The target is a YlxR domain-containing protein from Actinomycetota.

Target sequence: MATPQRTCIGCRRRQPQSDLVRLVADHGRVRTARRGAPGRGAYLCADVACLEAADGRHAFARAFRGPVTLDASVREAVAQRDEDERR

Starting nanobody, numbered sequentially along the chain: QLQLVESGGGLVQPGGSLRLSCEASGSTSGIAFRAWYRQAPGKQRELVAWILRSGWTKYADSVKGRFTISRDNAKNTVYLQMNSLRPEDTAIYYCAAKDIGDYKPQRHWGKGTPVTVSS

Predicted starting complex, target first:
Amino acid sequence: MATPQRTCIGCRRRQPQSDLVRLVADHGRVRTARRGAPGRGAYLCADVACLEAADGRHAFARAFRGPVTLDASVREAVAQRDEDERR
Amino acid sequence: QLQLVESGGGLVQPGGSLRLSCEASGSTSGIAFRAWYRQAPGKQRELVAWILRSGWTKYADSVKGRFTISRDNAKNTVYLQMNSLRPEDTAIYYCAAKDIGDYKPQRHWGKGTPVTVSS
């Protein structure tokens, strides 16, 4: 079956889910999740600019229907993948 | 159109310090990401440090504790304070930024400022 398309909550463009970082919230903390992990998901390009845009428009709170904080590992994971793709 | 200009490079002895500056001009309101990279002769360009508009920073392991990235939003400038310099820090240092505009983010590069650490 074709890879599903999802909208990046930062840049609002549709992308194949395989090209996105999947995020989940656990007790108000947002963390990265592996593909197929259960729970409500939000999606973000592996791009620090998209992370920053999502934060600035409060997209995480909207996506998870309440106040949330990003676990430090989210910024680290996005930054690492962004740098890897730049190569 | 975004333009980045580095300054502050030069020749310094081991153990010394330099402060690099990167001033952004042009369309600066969309900048979400600022970074310093470096490239030594014969090596790939590597990330040194980066700072998000939110203030979050990250450093390469080789510079942690010695280098500090900071920004002055009023001057559209980011800085790299480099302390306890070593000969292996010798490289051309490049400023980079990402602009998120209304469409695909674009990465922009400065022309580089050389840093030589030599006894």
């Amino acid at each position: 079956m074709a890879t599903p398309q999802r909208t990046c909550i930062g840049c609002r463009r549709r992308q194949p889910q395989s090209d996105l970082v999947r995020l989940v919230a656990d007790h108000g903390r947002v963390r990265t999740a592996r593909r197929g992990a259960p729970g409500r998901g939000a999606y973000l390009c592996a791009d620090v600019a998209c992370l920053e845009a999502a934060d600035g428009r409060h997209a995480f709170a909207r996506a998870f229907r309440g106040p949330v904080t990003l676990d430090a590992s989210v910024r680290e994971a996005v930054a690492q993948r962004d740098e890897d793709e730049r190569r | 159109q975004l333009q980045l200009v580095e300054s502050g490079g030069g020749l310094v002895q081991p153990g010394g310090s330099l402060r690099l500056s990167c001033e952004a001009s042009g369309s600066t309101s969309g900048i979400a990401f600022r970074a310093w990279y470096r490239q030594a002769p014969g090596k790939q360009r590597e990330l040194v440090a980066w700072i998000l508009r939110s203030g979050w920073t990250k450093y390469a392991d080789s510079v942690k504790g010695r280098f500090t990235i900071s920004r002055d939003n009023a001057k559209n400038t980011v800085y790299l304070q480099m302390n306890s310099l070593r000969p292996e820090d010798t490289a051309i240092y490049y400023c980079a930024a990402k602009d998120i505009g209304d469409y695909k983010p674009q990465r922009h590069w400065g022309k580089g400022t050389p840093v030589t650490v030599s006894s």

Every structure and outcome described here was computed, and nothing was measured in the lab.

## Trial 1: Positions 54 and 104

The first trial changed the binder's serine 54 to lysine in CDR2 and lysine 104 to glycine in CDR3. The starting design could not be placed reliably on the target, so neither old residue had assignable contacts.

The variant ranked far better and became the best design so far. Lys54 formed a salt bridge with the target's Asp55, and Gly104 made a backbone hydrogen bond to the target's Asp47. The new charge pair may have helped, or glycine may have let CDR3 settle against the surface, but the two effects could not be separated.

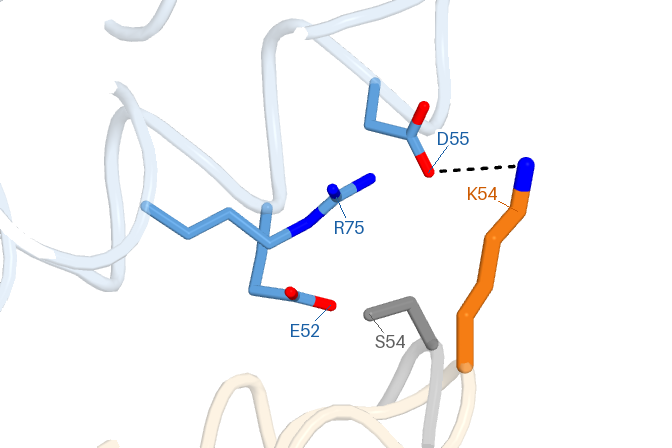
Serine 54 to lysine, with the old side chain in gray, the new one in orange, and target residues Glu52, Asp55 and Arg75 in blue. Throughout, dashed lines are the polar contacts of just the one model drawn; only those that persist from model to model count as bonds in the text.

## Trial 2: Positions 53 and 107

Next came arginine 53 to serine in CDR2 and arginine 107 to tyrosine in CDR3. Arg53 had rested against the target's Glu52 and made a backbone hydrogen bond to it. Arg107 had formed salt bridges with the target's Asp82 and Glu83 while lying against its like-charged Arg86.

Predicted affinity fell, and both substitutions were dropped. Ser53 kept the backbone bond and added another hydrogen bond to Glu52, whereas Tyr107 only grazed Arg86. The lost salt bridges were the likelier cost.

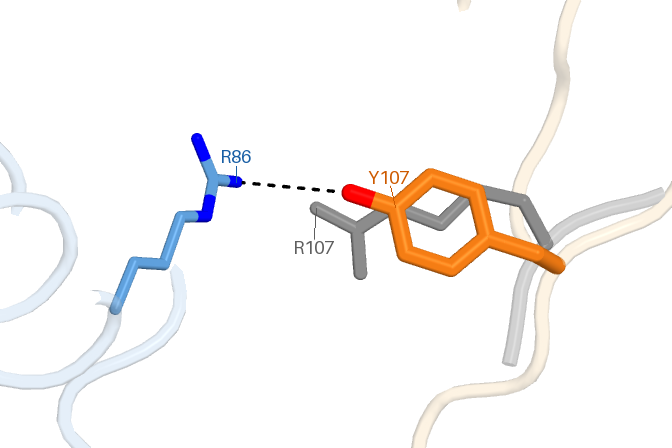
Arginine 107 to tyrosine beside the target's Arg86, with the old binder laid onto the new pose.

## Trial 3: Position 98

In CDR3, lysine 98 to phenylalanine replaced a residue that had formed salt bridges with both Asp47 and Asp82 of the target.

The substitution was computed to be strongly unfavorable and was not kept. The binder no longer had a reliable placement, probably because an uncharged ring cannot stand in for a positive charge between two carboxylates.

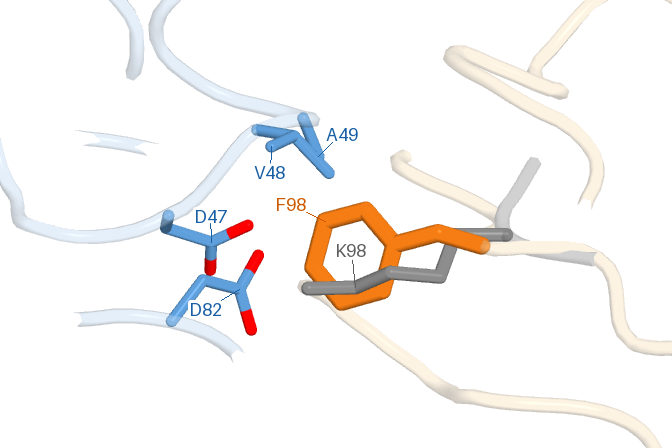
Lysine 98 to phenylalanine, laid onto the earlier pose near the target's Asp47 and Asp82.

## Trial 4: Positions 50 and 107

This trial paired tryptophan 50 to histidine in CDR2 with arginine 107 to glutamate. Trp50 had touched the target's Val48, Ala79 and Asp82, and Arg107 had paired with its Asp82 and Glu83.

The design ranked far worse and was set aside, with no dependable complex to inspect. Glutamate would plausibly be repelled by the acidic residues that arginine had attracted, though histidine may have contributed too.

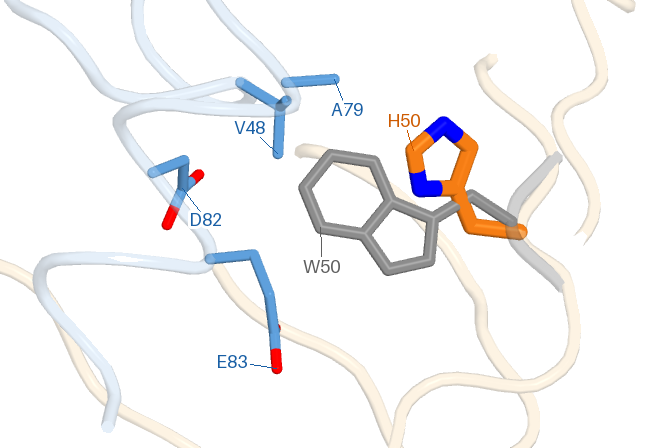
Tryptophan 50 to histidine, laid onto the earlier pose near the target's Val48, Ala79 and Asp82.

## Trial 5: Position 33

Phenylalanine 33 to valine altered a CDR1 residue whose ring had leaned on the target's Val48.

Predicted binding was weaker, so phenylalanine stayed. Val33 touched the target's Val48 and Ala49, but the binder shifted. Its Lys98 and Ile100 gained contacts, while its framework residue Tyr37 lost a hydrogen bond and packing with the target's Glu83. Valine branches close to the backbone, which may have nudged the binder into a poorer fit.

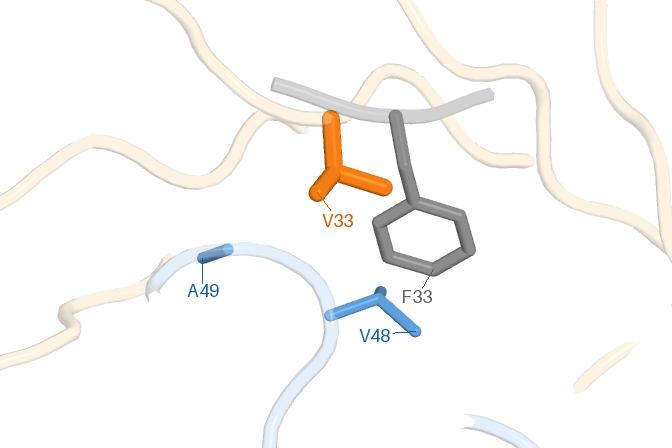
Phenylalanine 33 to valine beside the target's Val48 and Ala49.

## Trial 6: Positions 32 and 104

Alanine 32 to phenylalanine in CDR1 came with glycine 104 to lysine. Ala32 had sat against the target's Ala49 and Glu52, and Gly104 had made its backbone bond to Asp47.

The pair was expected to reduce affinity and was discarded. Phe32 met the target's Glu52 and Ala53, and Lys104 lay against its Arg13 without the Asp47 bond. The binder moved, taking Tyr37 away from the target's Glu83 and Arg86. Added bulk at either position could have caused that shift.

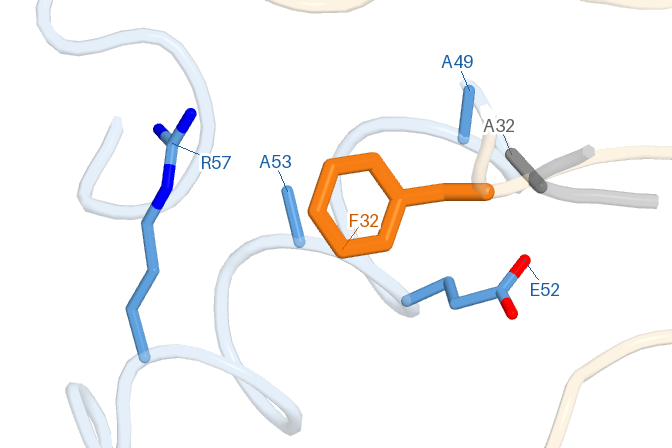
Alanine 32 to phenylalanine near the target's Ala49, Glu52 and Ala53.

## Trial 7: Positions 52 and 104

Here the substitutions were leucine 52 to tyrosine in CDR2 and glycine 104 to arginine. The binder's Leu52 had touched the target's Glu52, and Gly104 had bonded to the target's Asp47.

Predicted affinity fell sharply, and neither was retained. The modelled complex was too uncertain for contacts to explain the result, although both replacements were larger and might have crowded the interface.

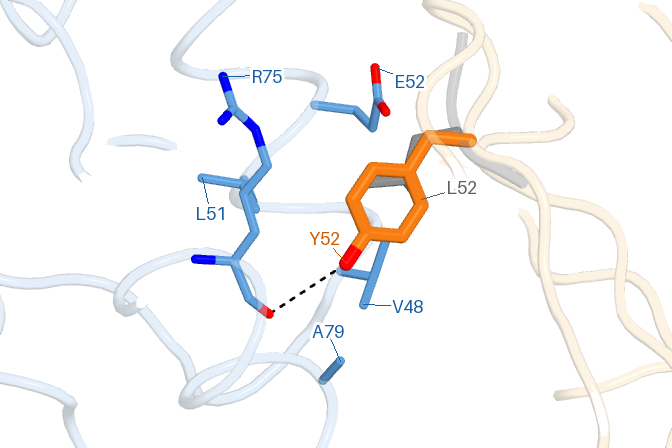
Leucine 52 to tyrosine among the target's Val48, Glu52 and Arg75.

## Trial 8: Position 33

Phenylalanine 33 to alanine removed the CDR1 ring that had contacted the target's Val48.

This variant ranked better and took over as the best design so far. Ala33 hardly reached Val48, but the binder's Leu52 now did. Its Leu47 and Ile100 also gained contacts with the target's Glu83 and Cys11, respectively, while its Trp50, Lys54 and Tyr103 lost some packing. Since valine had ranked worse, shrinking the residue was not the whole explanation. An unbranched methyl group may have left neighbors room to settle.

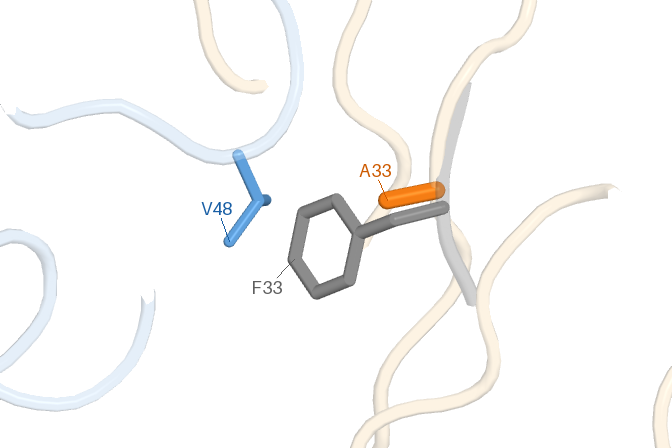
Phenylalanine 33 to alanine beside the target's Val48.

## Trial 9: Position 53

Arginine 53 to serine was now tried alone. Arg53's only contact at this stage was a backbone hydrogen bond to the target's Glu52.

Predicted affinity was essentially unchanged, and arginine remained. Ser53 preserved that bond and added another to Glu52. The side chain appeared to matter little, which pointed to position 107 as the problem in trial 2.

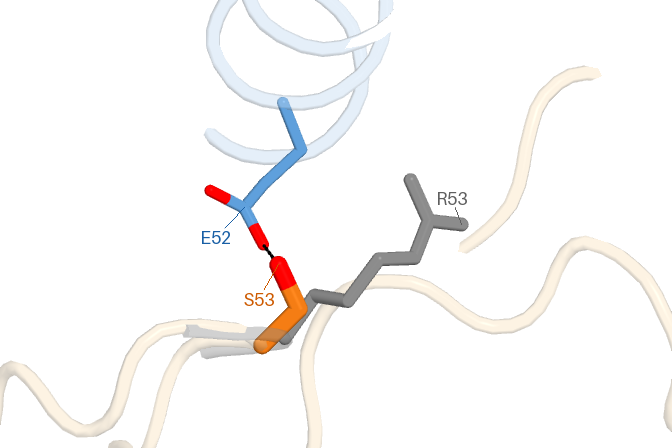
Arginine 53 to serine beside the target's Glu52.

## Trial 10: Position 56

Tryptophan 56 to tyrosine changed a CDR2 residue that had stretched across the target's Arg75, Glu76 and Ala79.

The change was computed to be unfavorable and was left behind. Tyr56 reached only Arg75, though the binder's Trp50 picked up a contact with the target's Glu83. Tryptophan's broader ring system probably covered this stretch of helix more fully.

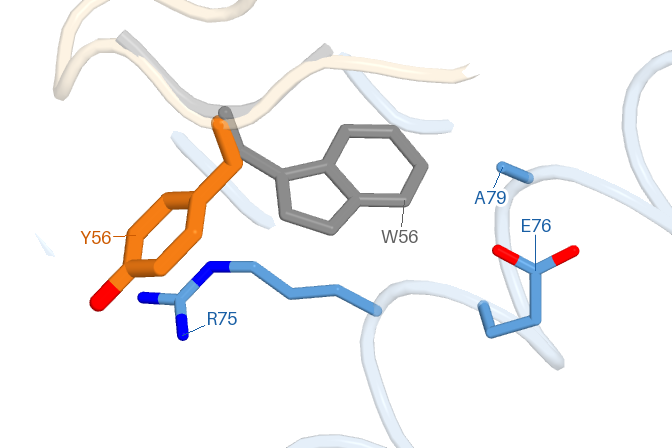
Tryptophan 56 to tyrosine near the target's Arg75, Glu76 and Ala79.

## Trial 11: Positions 50 and 54

Two CDR2 substitutions came together, tryptophan 50 to isoleucine and lysine 54 to serine. Trp50 had rested on the target's Val48, and Lys54 had held its salt bridge with Asp55.

Predicted affinity rose, making this the best design so far. Ile50 only brushed Val48. Ser54, the starting residue restored, made hydrogen bonds with the target's Glu52 and Arg75, and the binder's Arg107 regained a salt bridge with Glu83. A short hydroxyl side chain may have suited this spot better than a flexible lysine, though removing tryptophan's bulk could also have helped.

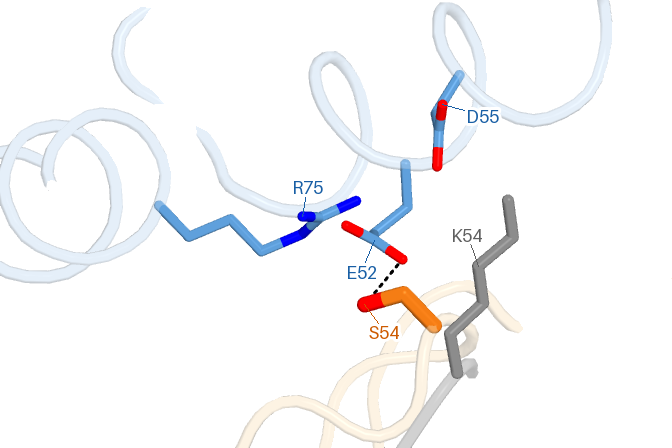
Lysine 54 to serine near the target's Glu52, Asp55 and Arg75.

## Trial 12: Positions 52 and 107

Leucine 52 to isoleucine was combined with arginine 107 to proline. Leu52 had nestled among the target's Val48, Glu52 and Arg75, while Arg107 had bridged its Asp82 and Glu83.

Predicted binding was much weaker, and the pair was dropped. No trustworthy placement emerged. Proline cannot form salt bridges and restricts the backbone, making it a likely culprit, but isoleucine's different branching could not be ruled out.

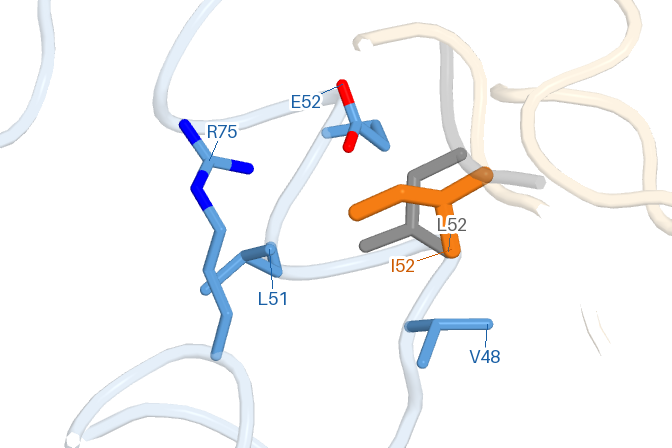
Leucine 52 to isoleucine among the target's Val48, Glu52 and Arg75.

## Trial 13: Position 100

Isoleucine 100 to leucine reshaped a CDR3 side chain that had touched the target's Cys11, Ala49 and Cys50.

The variant ranked about the same, so isoleucine stayed. Leu100 kept Cys11 and Ala49 but lost Cys50. Among other changes, the binder's Ala32 gained a contact with the target's Glu52, and Arg107 lost its bridge to Glu83. This nonpolar patch seemed to accept either isomer.

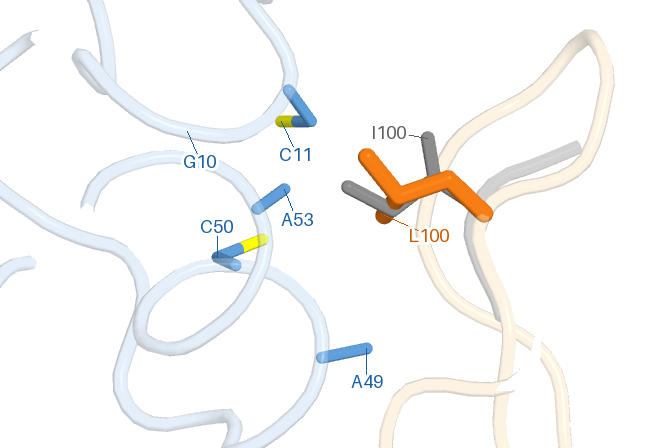
Isoleucine 100 to leucine near the target's Cys11, Ala49 and Cys50.

## Trial 14: Positions 53 and 100

Arginine 53 to serine and isoleucine 100 to leucine were then combined. Arg53 had made its backbone bond to the target's Glu52, and Ile100 had covered the patch around the target's Cys11.

Predicted affinity held roughly steady, and neither was adopted. Ser53 again added a hydrogen bond to Glu52, while Leu100 touched only Cys11. Both positions apparently tolerated some change, even at the same time.

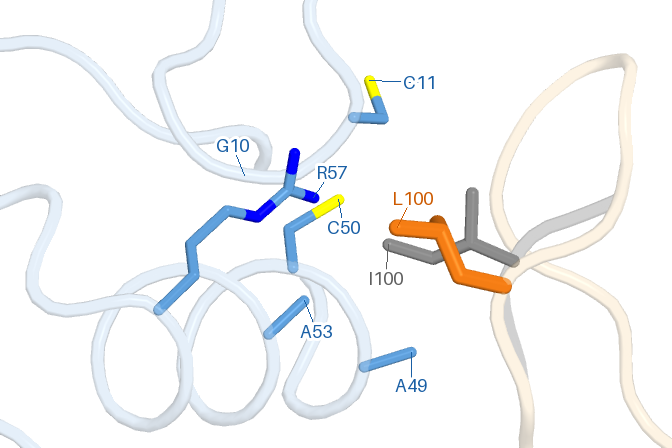
Isoleucine 100 to leucine with the target's Cys11, Ala49, Cys50 and Arg57.

## Trial 15: Positions 52 and 98

Leucine 52 to tyrosine returned alongside lysine 98 to arginine. Both old residues had touched the target's Val48, with Leu52 also meeting its Glu52 and Arg75, and Lys98 bridging its Asp47 and Asp82.

The combination was expected to reduce affinity greatly and was not kept. The binder's position became uncertain. Arginine preserved the charge, so its larger head or tyrosine's ring may have fitted poorly, but the trial could not tell which.

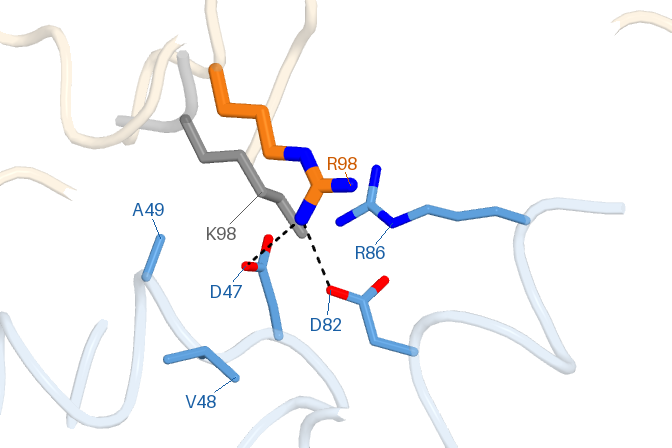
Lysine 98 to arginine near the target's Asp47, Val48 and Asp82.

## Trial 16: Positions 52 and 103

This variant carried leucine 52 to phenylalanine and, in CDR3, tyrosine 103 to alanine. Leu52 had contacted the target's Val48, Glu52 and Arg75, and Tyr103 had made a backbone hydrogen bond to its Arg13.

It ranked worse and was set aside. Phe52 kept leucine's partners, but Ala103 scarcely reached Arg13, and the binder's Trp56 lost the target's Ala79. Either a looser CDR3 or crowding in CDR2 could have been responsible.

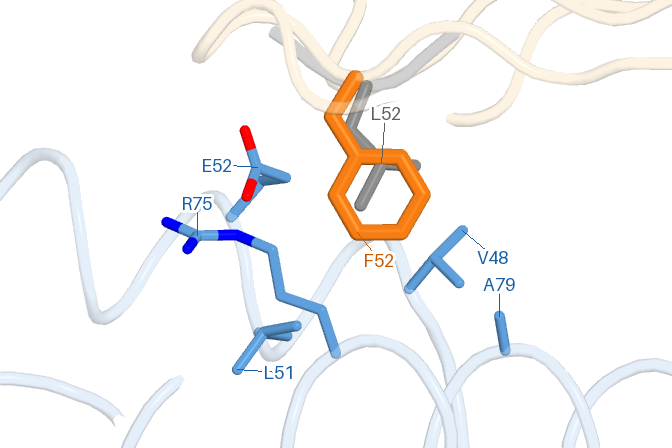
Leucine 52 to phenylalanine among the target's Val48, Glu52 and Arg75.

## Trial 17: Position 52

Leucine 52 to tyrosine was tried by itself, at the site bordered by the target's Val48, Glu52 and Arg75.

Predicted affinity fell steeply, and leucine stayed. Tyr52 lost Arg75, and the binder's Tyr37 lost its contacts with the target's Glu83 and Arg86. The long, hydroxyl-tipped ring probably did not fit, which could also have been enough to account for trials 7 and 15.

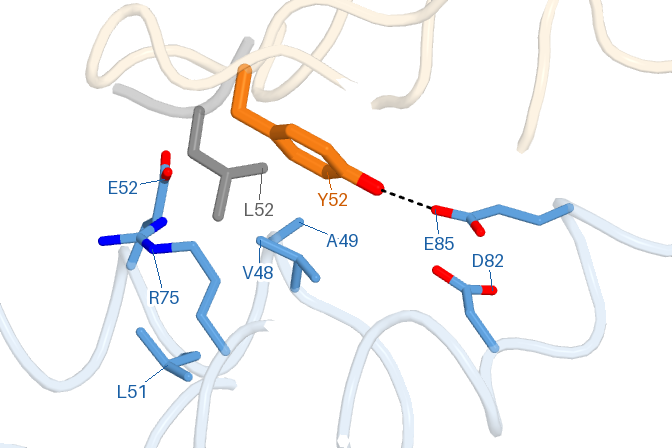
Leucine 52 to tyrosine with the target's Val48, Glu52, Arg75 and Asp82.

## Trial 18: Positions 54 and 107

Serine 54 to phenylalanine was paired with arginine 107 to glutamine. Ser54 had hydrogen-bonded to the target's Glu52 and Arg75, and Arg107 had bridged its Asp82 and Glu83.

The pair was computed to be highly unfavorable and was discarded. Phe54 kept the backbone bond to Glu52 and touched the target's Gly56, but lost serine's other hydrogen bonds. Gln107 merely skimmed the target's Arg86. Both substitutions removed polar interactions, so both may have contributed.

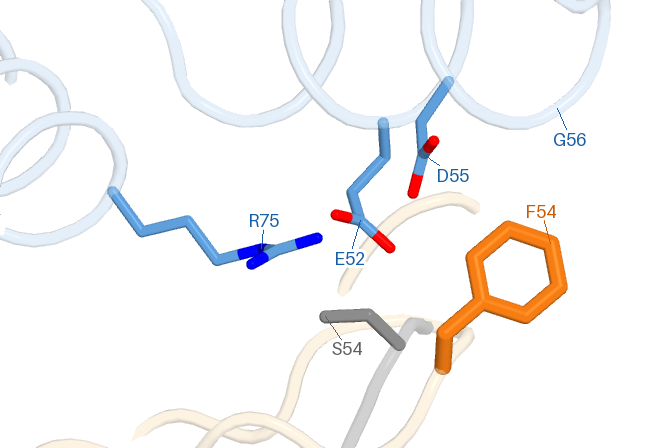
Serine 54 to phenylalanine near the target's Glu52, Gly56 and Arg75.

## The best design and what the predictions favor

The best design overall came from trial 11 and ranked far better than the start. It differed by phenylalanine 33 to alanine, tryptophan 50 to isoleucine and lysine 104 to glycine, and its interface was predicted with confidence.

Final sequence: QLQLVESGGGLVQPGGSLRLSCEASGSTSGIAARAWYRQAPGKQRELVAIILRSGWTKYADSVKGRFTISRDNAKNTVYLQMNSLRPEDTAIYYCAAKDIGDYGPQRHWGKGTPVTVSS

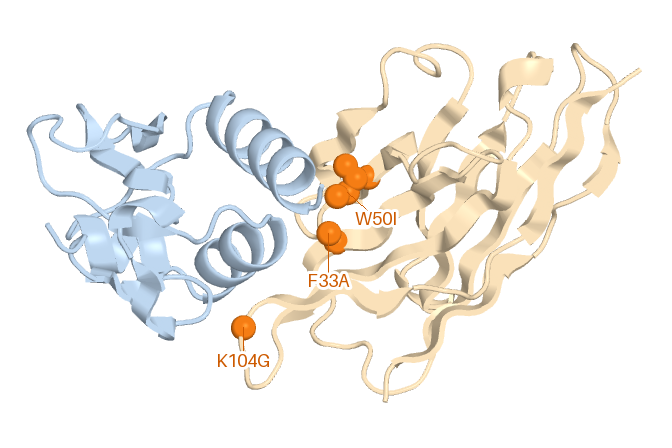
The final complex, with the target in pale blue, the binder in pale orange and side chains that differ from the start as orange spheres.

The predictions favored a binder that met this target's acidic residues with positive charge: Lys98 between the target's Asp47 and Asp82, and Arg107 beside its Asp82 and Glu83. They also favored well-fitted nonpolar side chains, with Leu52 against the target's Val48, a broad Trp56 over its Arg75, Glu76 and Ala79, and isoleucine or leucine at position 100 by its Cys11. The binder's Tyr37 hydrogen-bonded to Glu83, a contact that several lower-ranked variants lost.

Elsewhere on the binder, small residues ranked well. The evidence was clearest for Ala33, since Ser54 and Gly104, like Ile50, were only tested in pairs. Position 53 accepted arginine or serine. The changes to avoid, by these predictions, were tyrosine at 52 or 56, valine at 33 and phenylalanine at 98, and probably also a long side chain at 104 or the loss of positive charge at 107.